User: The target is an endonuclease domain-containing protein from an unclassified Gordonia, possibly just one domain of it. Its sequence is: MAEARRLVEVAGGDTESAAERLFVDLLRAEEITGWQPQYRVGKWPVDFAWPTERIAVEIDGWAYHQQQRHFERDHRKRNDLVQAGWIVLSYTWHQLNYEVAESMRLLAESLAARRAELH

The starting design, a 72-residue minibinder, is: SRRLTPDEVAERYIRGMVRLYAEYKREKARIERSSGSREEKERRLRRLEDEYRRRIERAVEEYLREYARALQ

Predicted complex (target, then binder):
């Protein structure tokens, strides 16, 4: 575990890119459509968005130590998104990679609920 | 076979993870369709979940190791 953590810290930015690529391929496998990558909600960029359903997805990289540095900003961002009527789903690298079925189920349920509301 | 680049390691990992997920979903559906009792199906689903988790864990560990080597 300690060596794996060290290796991930070295690979930092690339592991986040791989997690996003994995997420896209999982969306394709589930035939989930309606999303846009690198979307902006007001001043806030989000990794993935379903603008019609107002669902935002944030994918955190493996570099856990970075989370404390952006604590205040991340909370303000989440509050602004919620105030604008968005559901914000945040996946840690661990959740996306180790808990694929749960992560995809949560997303699908959120989409279905919002689509039912819009109908 | 030649040493993979970091991007090739990541691409292979992603394809493998999607394949494991698709296999898991297919097997889960097969168990759910089967004629066994509810208890039998639940036991088979638990075994499937455990097997899938172990395969995921191995794939992630291999990816992290190979990714680090490719960065050298």
């Amino acid at each position: 575990m300690a060596e794996a953590r060290r290796l991930v810290e070295v690979a930092g930015g690339d592991t986040e890119s791989a997690a996003e690529r994995l997420f896209v391929d999982l969306l394709r496998a589930e035939e989930i459509t309606g999303w846009q990558p690198q979307y902006r909600v007001g001043k806030w960029p989000v990794d993935f968005a379903w603008p019609t359903e107002r669902i935002a997805v944030e994918i955190d990289g493996w570099a856990y130590h970075q989370q404390q540095r952006h604590f205040e900003r991340d909370h303000r961002k989440r509050n602004d998104l919620v105030q604008a009527g968005w559901i914000v789903l945040s996946y840690t690298w661990h959740q996306l990679n180790y808990e694929v079925a749960e992560s995809m189920r949560l997303l699908a349920e959120s989409l279905a609920a919002r689509r039912a509301e819009l109908h | 076979s030649r040493r993979l680049t970091p991007d090739e390691v990541a691409e292979r990992y992603i394809r493998g993870m999607v394949r494991l997920y698709a296999e898991y979903k297919r097997e889960k559906a097969r168990i759910e369709r089967s004629s066994g009792s509810r208890e039998e199906k639940e036991r088979r689903l638990r075994r499937l979940e455990d097997e899938y988790r172990r395969r995921i864990e191995r794939a992630v560990e291999e990816y992290l190791r190979e990714y680090a080597r490719a960065l050298q």

Where do the two meet?

Reply: Two binder helices lie across a mostly helical site. On helix 1, Ile14 and Val18 sit by the target's Arg21, Leu22 and Asp25, while Tyr21 reaches its Leu26, Glu30 and the stretch from Val100 to Met104. Helix 2 covers the target's Trp93 and Tyr98 and continues toward its Leu7, Val8 and Asp14.

All structures and binding changes here are computed by a model that judges predicted interfaces, and none is measured. Each step makes replacements in the parent, the best design so far, and is compared with it.

User: What happens with the binder's Glu57 to Arg and Leu71 to Ala?

Reply: The pair is predicted to be about neutral. Arg57 rests on the target's Tyr98 as glutamate does, suggesting that the contact depends more on the side chain's carbon stem than its charge. Leu71 only grazes the target's Ala11, and alanine makes no lasting contact. Elsewhere, the binder's Lys25 and Ala68 lose some packing. The parent stays.

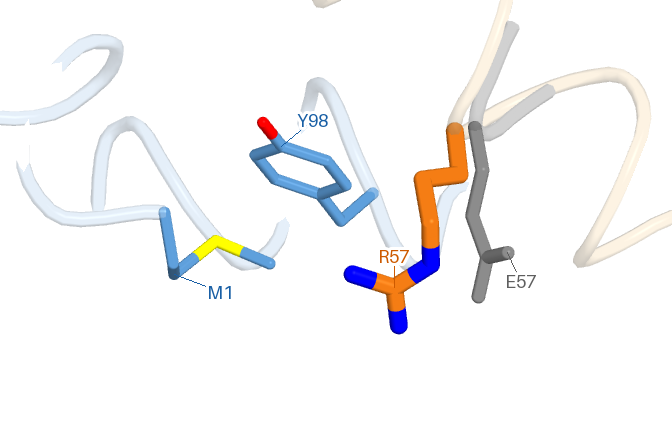
Glu57 to Arg near the target's Met1 and Tyr98, with the old side chain gray, the new one orange and target residues blue. Each close-up shows one of several predicted models, with close polar atoms joined by dashes; the discussion ignores those that don't recur across predictions.

User: And Ile14 to Lys with Tyr63 to Arg?

Reply: Predicted binding is much weaker, and both are discarded. In the parent, Ile14 nestles against the target's Arg21, Leu22 and Asp25, and Tyr63 brushes its Thr15, Ala18 and Trp93. The variant cannot be placed reliably, so its contacts are unknown. Putting charges on partly nonpolar surfaces may be costly, but either replacement could be responsible.

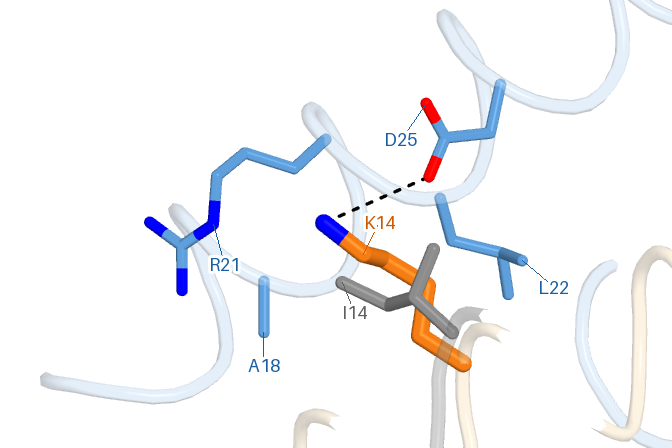
Ile14 to Lys beside the target's Ala18, Arg21, Leu22 and Asp25.

User: How about Ile14 to Leu with Ile56 to Met?

Reply: These are predicted to impair binding severely and are not kept. The parent's isoleucines lie against the target's Leu22 region and Tyr98, respectively, but the variant has no dependable binding position. Both new side chains are hydrophobic, so shape may matter, although this step cannot say at which position.

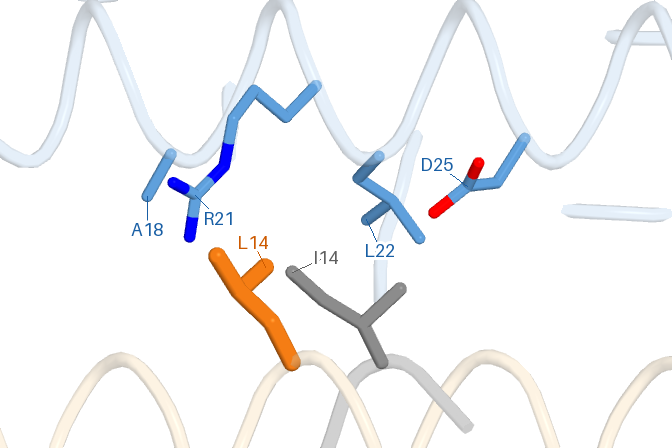
Ile14 to Leu among the target's Ala18, Arg21, Leu22 and Asp25.

User: What does Arg53 to Lys do?

Reply: Predicted binding is essentially unchanged. Neither residue holds a consistent contact with the target here, and the positive charge is preserved. The parent keeps arginine.

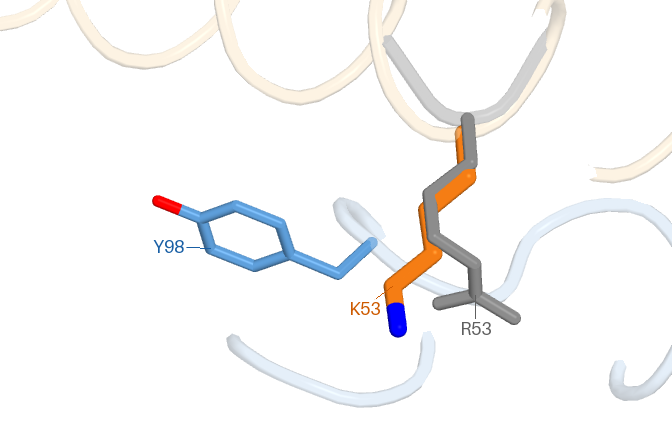
Arg53 to Lys, shown with the target's Tyr98.

User: And Tyr63 to Met by itself?

Reply: It is predicted to be strongly deleterious, so tyrosine stays. The ring makes only glancing contact with the target's Thr15, Ala18 and Trp93, yet the methionine variant gives no trustworthy complex. Such light contacts do not explain the loss. The ring may support the binder's own packing, which would also fit the step containing arginine here.

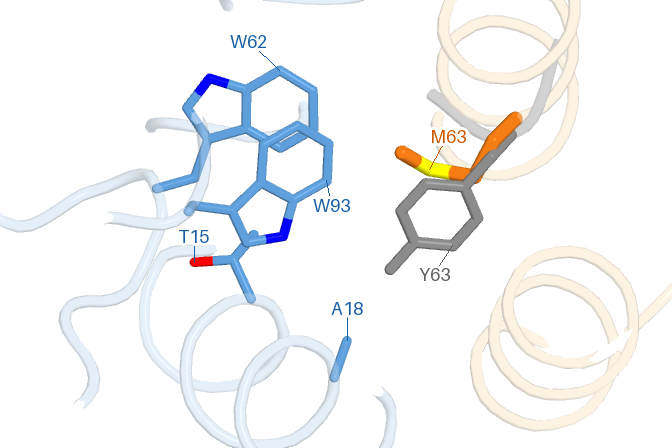
Tyr63 to Met near the target's Thr15, Ala18, Trp62 and Trp93.

User: What about Met17 to Asp?

Reply: Predicted binding is sharply reduced, and the replacement is dropped. Methionine leans on the target's Asn97, whereas the aspartate variant has no reliable placement. The target's Leu22 and Val100 are nearby, and a carboxylate there would probably shed water without finding a compensating charge.

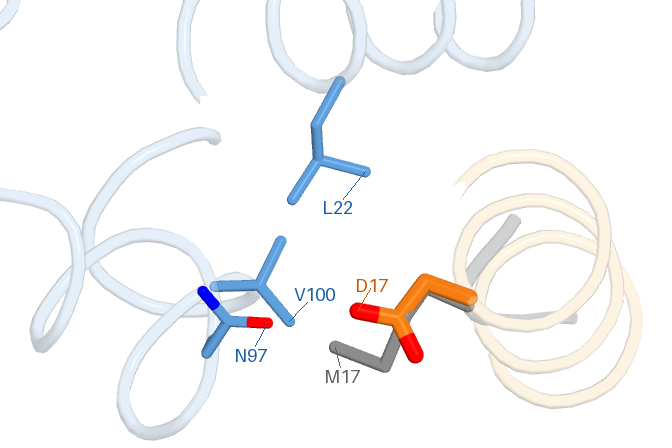
Met17 to Asp near the target's Leu22, Asn97 and Val100.

User: What comes of Ala10 to Arg with Tyr21 to Arg?

Reply: Together they are predicted to impair binding greatly, leaving the parent in place. Ala10 just skims the target's Ala18 and Arg21. Tyr21 lies against the target's Leu26, Glu30, Val100, Ala101 and Met104 and hydrogen-bonds to Glu30. The variant's position is too uncertain to assign contacts. Arginine may suit that largely hydrophobic patch poorly, but Arg10 could also crowd or repel the target's Arg21.

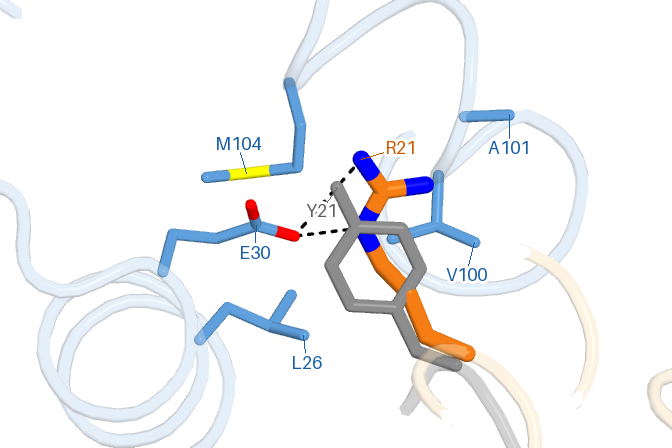
Tyr21 to Arg beside the target's Leu26, Glu30, Val100, Ala101 and Met104.

User: And Met17 to Ser?

Reply: This is predicted to improve binding, and the variant becomes the parent. Serine gives up methionine's packing on the target's Asn97 and only lightly meets Leu22 and Val100, so added contact is not an evident explanation. Perhaps a small, uncharged residue lets the helix settle without the penalty of burying aspartate's charge.

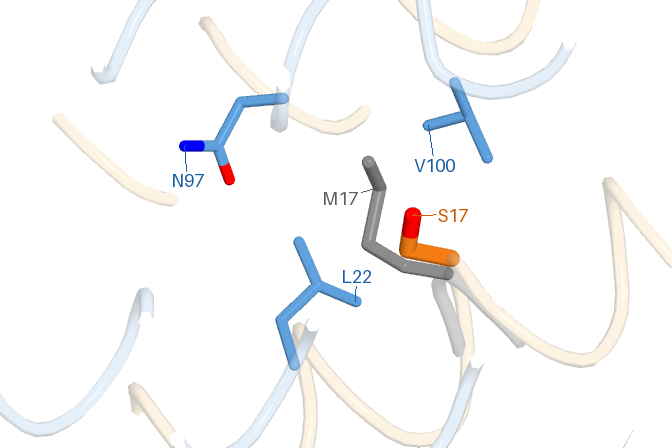
Met17 to Ser with the target's Leu22, Asn97 and Val100.

User: With Ser17 in place, what does Ile14 to Pro do?

Reply: Predicted binding is far weaker, so isoleucine remains. Proline still touches the target's Arg21 and Leu22 but loses Ala18 and Asp25. Other contacts shift: the binder's Tyr13 and Ile56 gain some packing, while its Tyr21, Tyr24 and Val60 lose some. Proline lacks the backbone NH needed for helical hydrogen bonding and may distort helix 1. Every variant tried here fares poorly, consistent with a close fit for isoleucine, though only this one isolates the position.

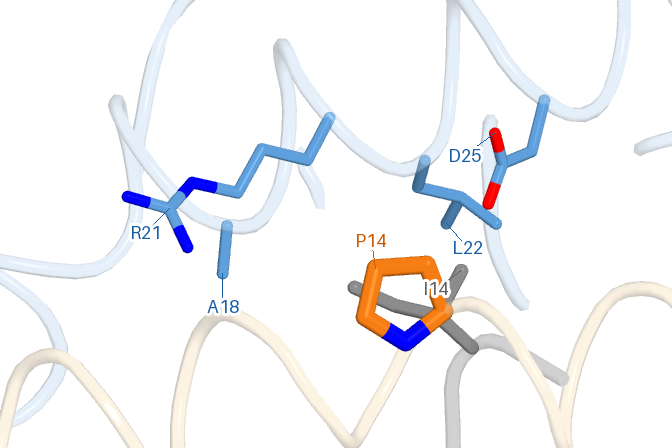
Ile14 to Pro against the target's Ala18, Arg21, Leu22 and Asp25.

User: What about Tyr21 to Phe with Ile56 to Gln?

Reply: The combination is predicted to be beneficial, and both replacements enter the parent. Phe21 keeps the ring's packing on the target's Leu26, Glu30, Val100, Ala101 and Met104 but cannot hydrogen-bond to Glu30. Gln56 trades isoleucine's contact with the target's Tyr98 for packing on Val100 and a hydrogen bond to the Asn97 backbone. The binder's Tyr13 stops packing on Asn97. The hydroxyl at 21 appears dispensable, but neither replacement can take the credit alone.

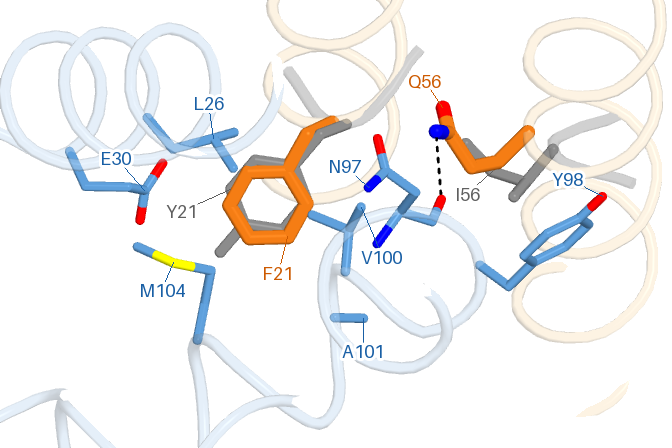
Tyr21 to Phe and Ile56 to Gln with the target's Leu26, Glu30, Asn97, Tyr98, Val100, Ala101 and Met104.

User: How does Glu61 to Ala fare?

Reply: Predicted binding is reduced, and the parent keeps glutamate. Glu61 hydrogen-bonds to the target's Tyr98, while alanine is short, has no polar group and makes no stable contact. The missing bond plausibly accounts for the loss.

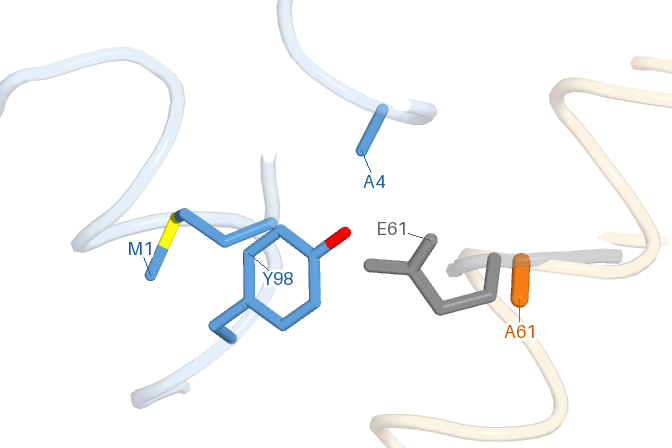
Glu61 to Ala near the target's Met1, Ala4 and Tyr98.

User: And Glu57 to Gln?

Reply: That is predicted to be roughly neutral and is not carried forward. Glutamine preserves the packing on the target's Tyr98, and a salt bridge appears between the binder's Arg53 and the target's Glu102 without a clear benefit. Negative, positive and uncharged residues at 57 have all kept the Tyr98 contact, so charge seems unimportant there.

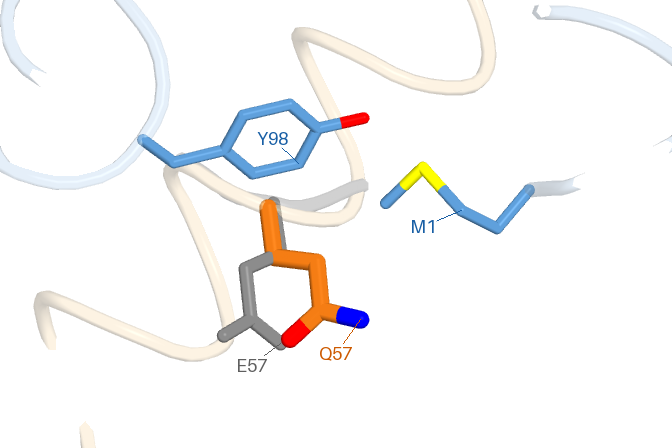
Glu57 to Gln beside the target's Met1 and Tyr98.

User: What happens with Leu64 to Asp?

Reply: It is predicted to be highly deleterious, so leucine stays. Leu64 sits against the target's Trp93, and with aspartate the model finds no convincing arrangement. A short, charged side chain is probably a poor substitute in these aromatic, hydrophobic surroundings.

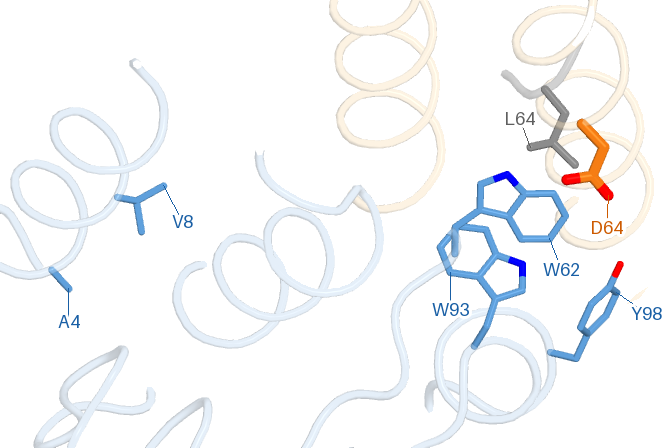
Leu64 to Asp among the target's Ala4, Val8, Trp62, Trp93 and Tyr98.

User: And Gln56 to Leu?

Reply: Predicted binding is stronger, making this the new parent. Leucine gives up the hydrogen bond to the target's Asn97 backbone, keeps Val100 and adds Tyr98. Covering both nonpolar surfaces seems worth more than that bond. The starting isoleucine reaches Tyr98 but not Val100, and methionine appears only in an unfavorable pair, so shape may count alongside hydrophobicity.

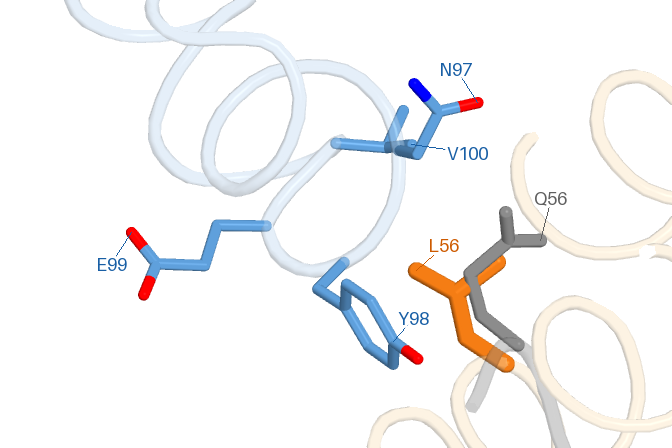
Gln56 to Leu by the target's Asn97, Tyr98, Glu99 and Val100.

User: What does Leu64 to Met do?

Reply: Predicted binding is greatly reduced, and the parent is retained. Here leucine fits among the target's Val8, Trp62 and Trp93, while the methionine variant cannot be positioned with confidence. Taken with aspartate, this suggests the pocket needs a compact, branched shape as well as a nonpolar side chain.

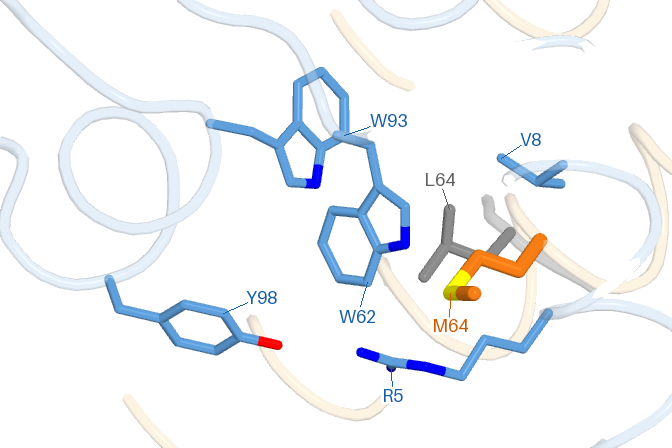
Leu64 to Met among the target's Arg5, Val8, Trp62, Trp93 and Tyr98.

User: And Ala10 to Asp together with Leu64 to Met?

Reply: This pair is predicted to impair binding heavily and is set aside. Asp10 packs against the target's Ala18, which alanine only skims. Met64 keeps the target's Trp93 but loses Val8 and Trp62. The binder's Leu56 exchanges Val100 for Asn97, and its Ile14 loses Ala18. Since Met64 alone is already very unfavorable, Asp10 evidently does not rescue it, but its own effect is unclear.

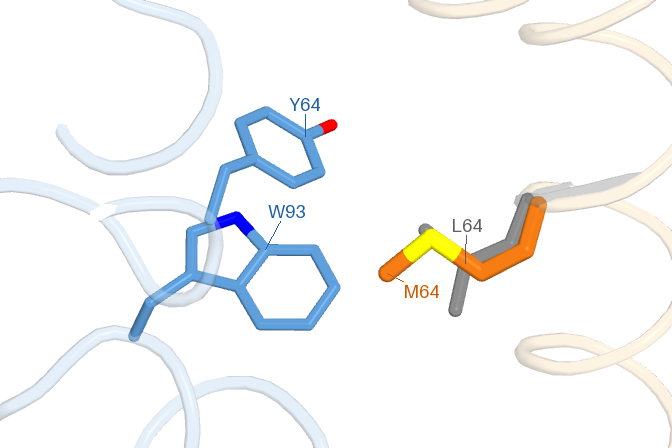
Leu64 to Met near the target's Tyr64 and Trp93, with the old binder laid onto the new pose.

User: What about Arg19 to Ala?

Reply: Predicted binding is about unchanged, so Arg19 stays. Neither side chain engages the target consistently. The binder's Leu71 gains packing on the target's Ala11, while its Tyr63 and Ala68 lose Trp93 and Ala4, respectively, with little net effect.

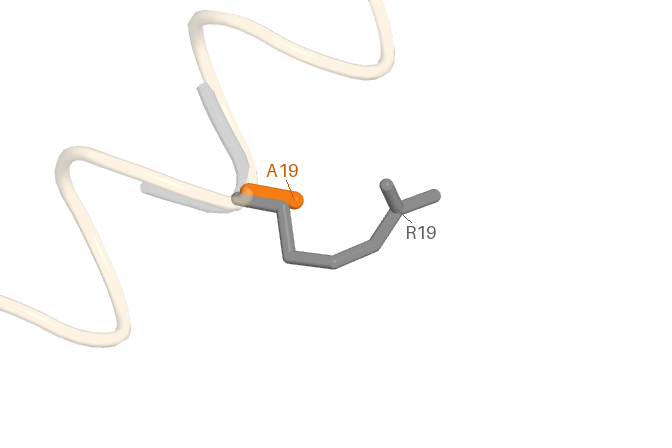
Arg19 to Ala, with no target residue near enough to be drawn.

User: Which design is best overall?

Reply: It is the one carrying Ser17, Phe21 and Leu56. Its modelled interface is confident, and its predicted binding is much stronger than the starting design's. Its sequence is: SRRLTPDEVAERYIRGSVRLFAEYKREKARIERSSGSREEKERRLRRLEDEYRRRLERAVEEYLREYARALQ

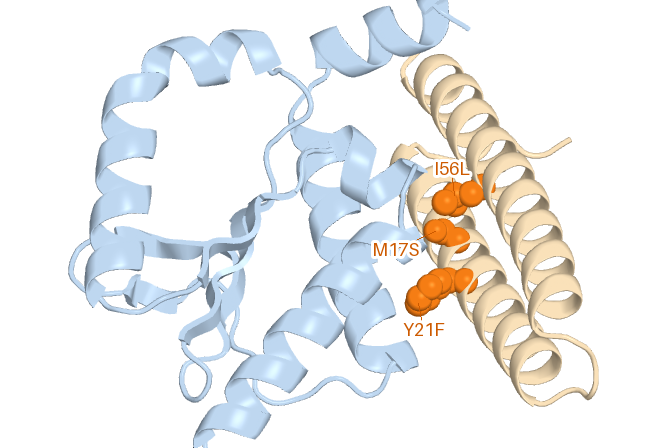
The final complex, with the target pale blue, the binder pale orange and side chains that differ from the start as orange spheres.

User: So what does this target want from a binder?

Reply: The predictions favor closely fitted hydrophobic side chains on both helices. Helix 1 does best with isoleucine at 14 against the target's Leu22 region, a small uncharged residue at 17, and an aromatic ring at 21 over the target's Leu26, Val100 and Met104. Helix 2 does best with leucine at 56 across the target's Tyr98 and Val100, tyrosine at 63, and leucine at 64 among the target's Val8, Trp62 and Trp93.

Polar contacts surround that core. The binder's Glu61, which bonds to the target's Tyr98 and pairs with Arg5 in the final model, is worth keeping. The binder's Glu11, Lys25 and Arg53 pair with the target's Arg21, Glu30 and Glu102, though their value is not established. Positions 19, 53, 57 and 71 tolerate the replacements tried.

The predictions argue against aspartate at 17 or 64, proline at 14, alanine at 61, and assuming that methionine can stand in for Tyr63 or Leu64.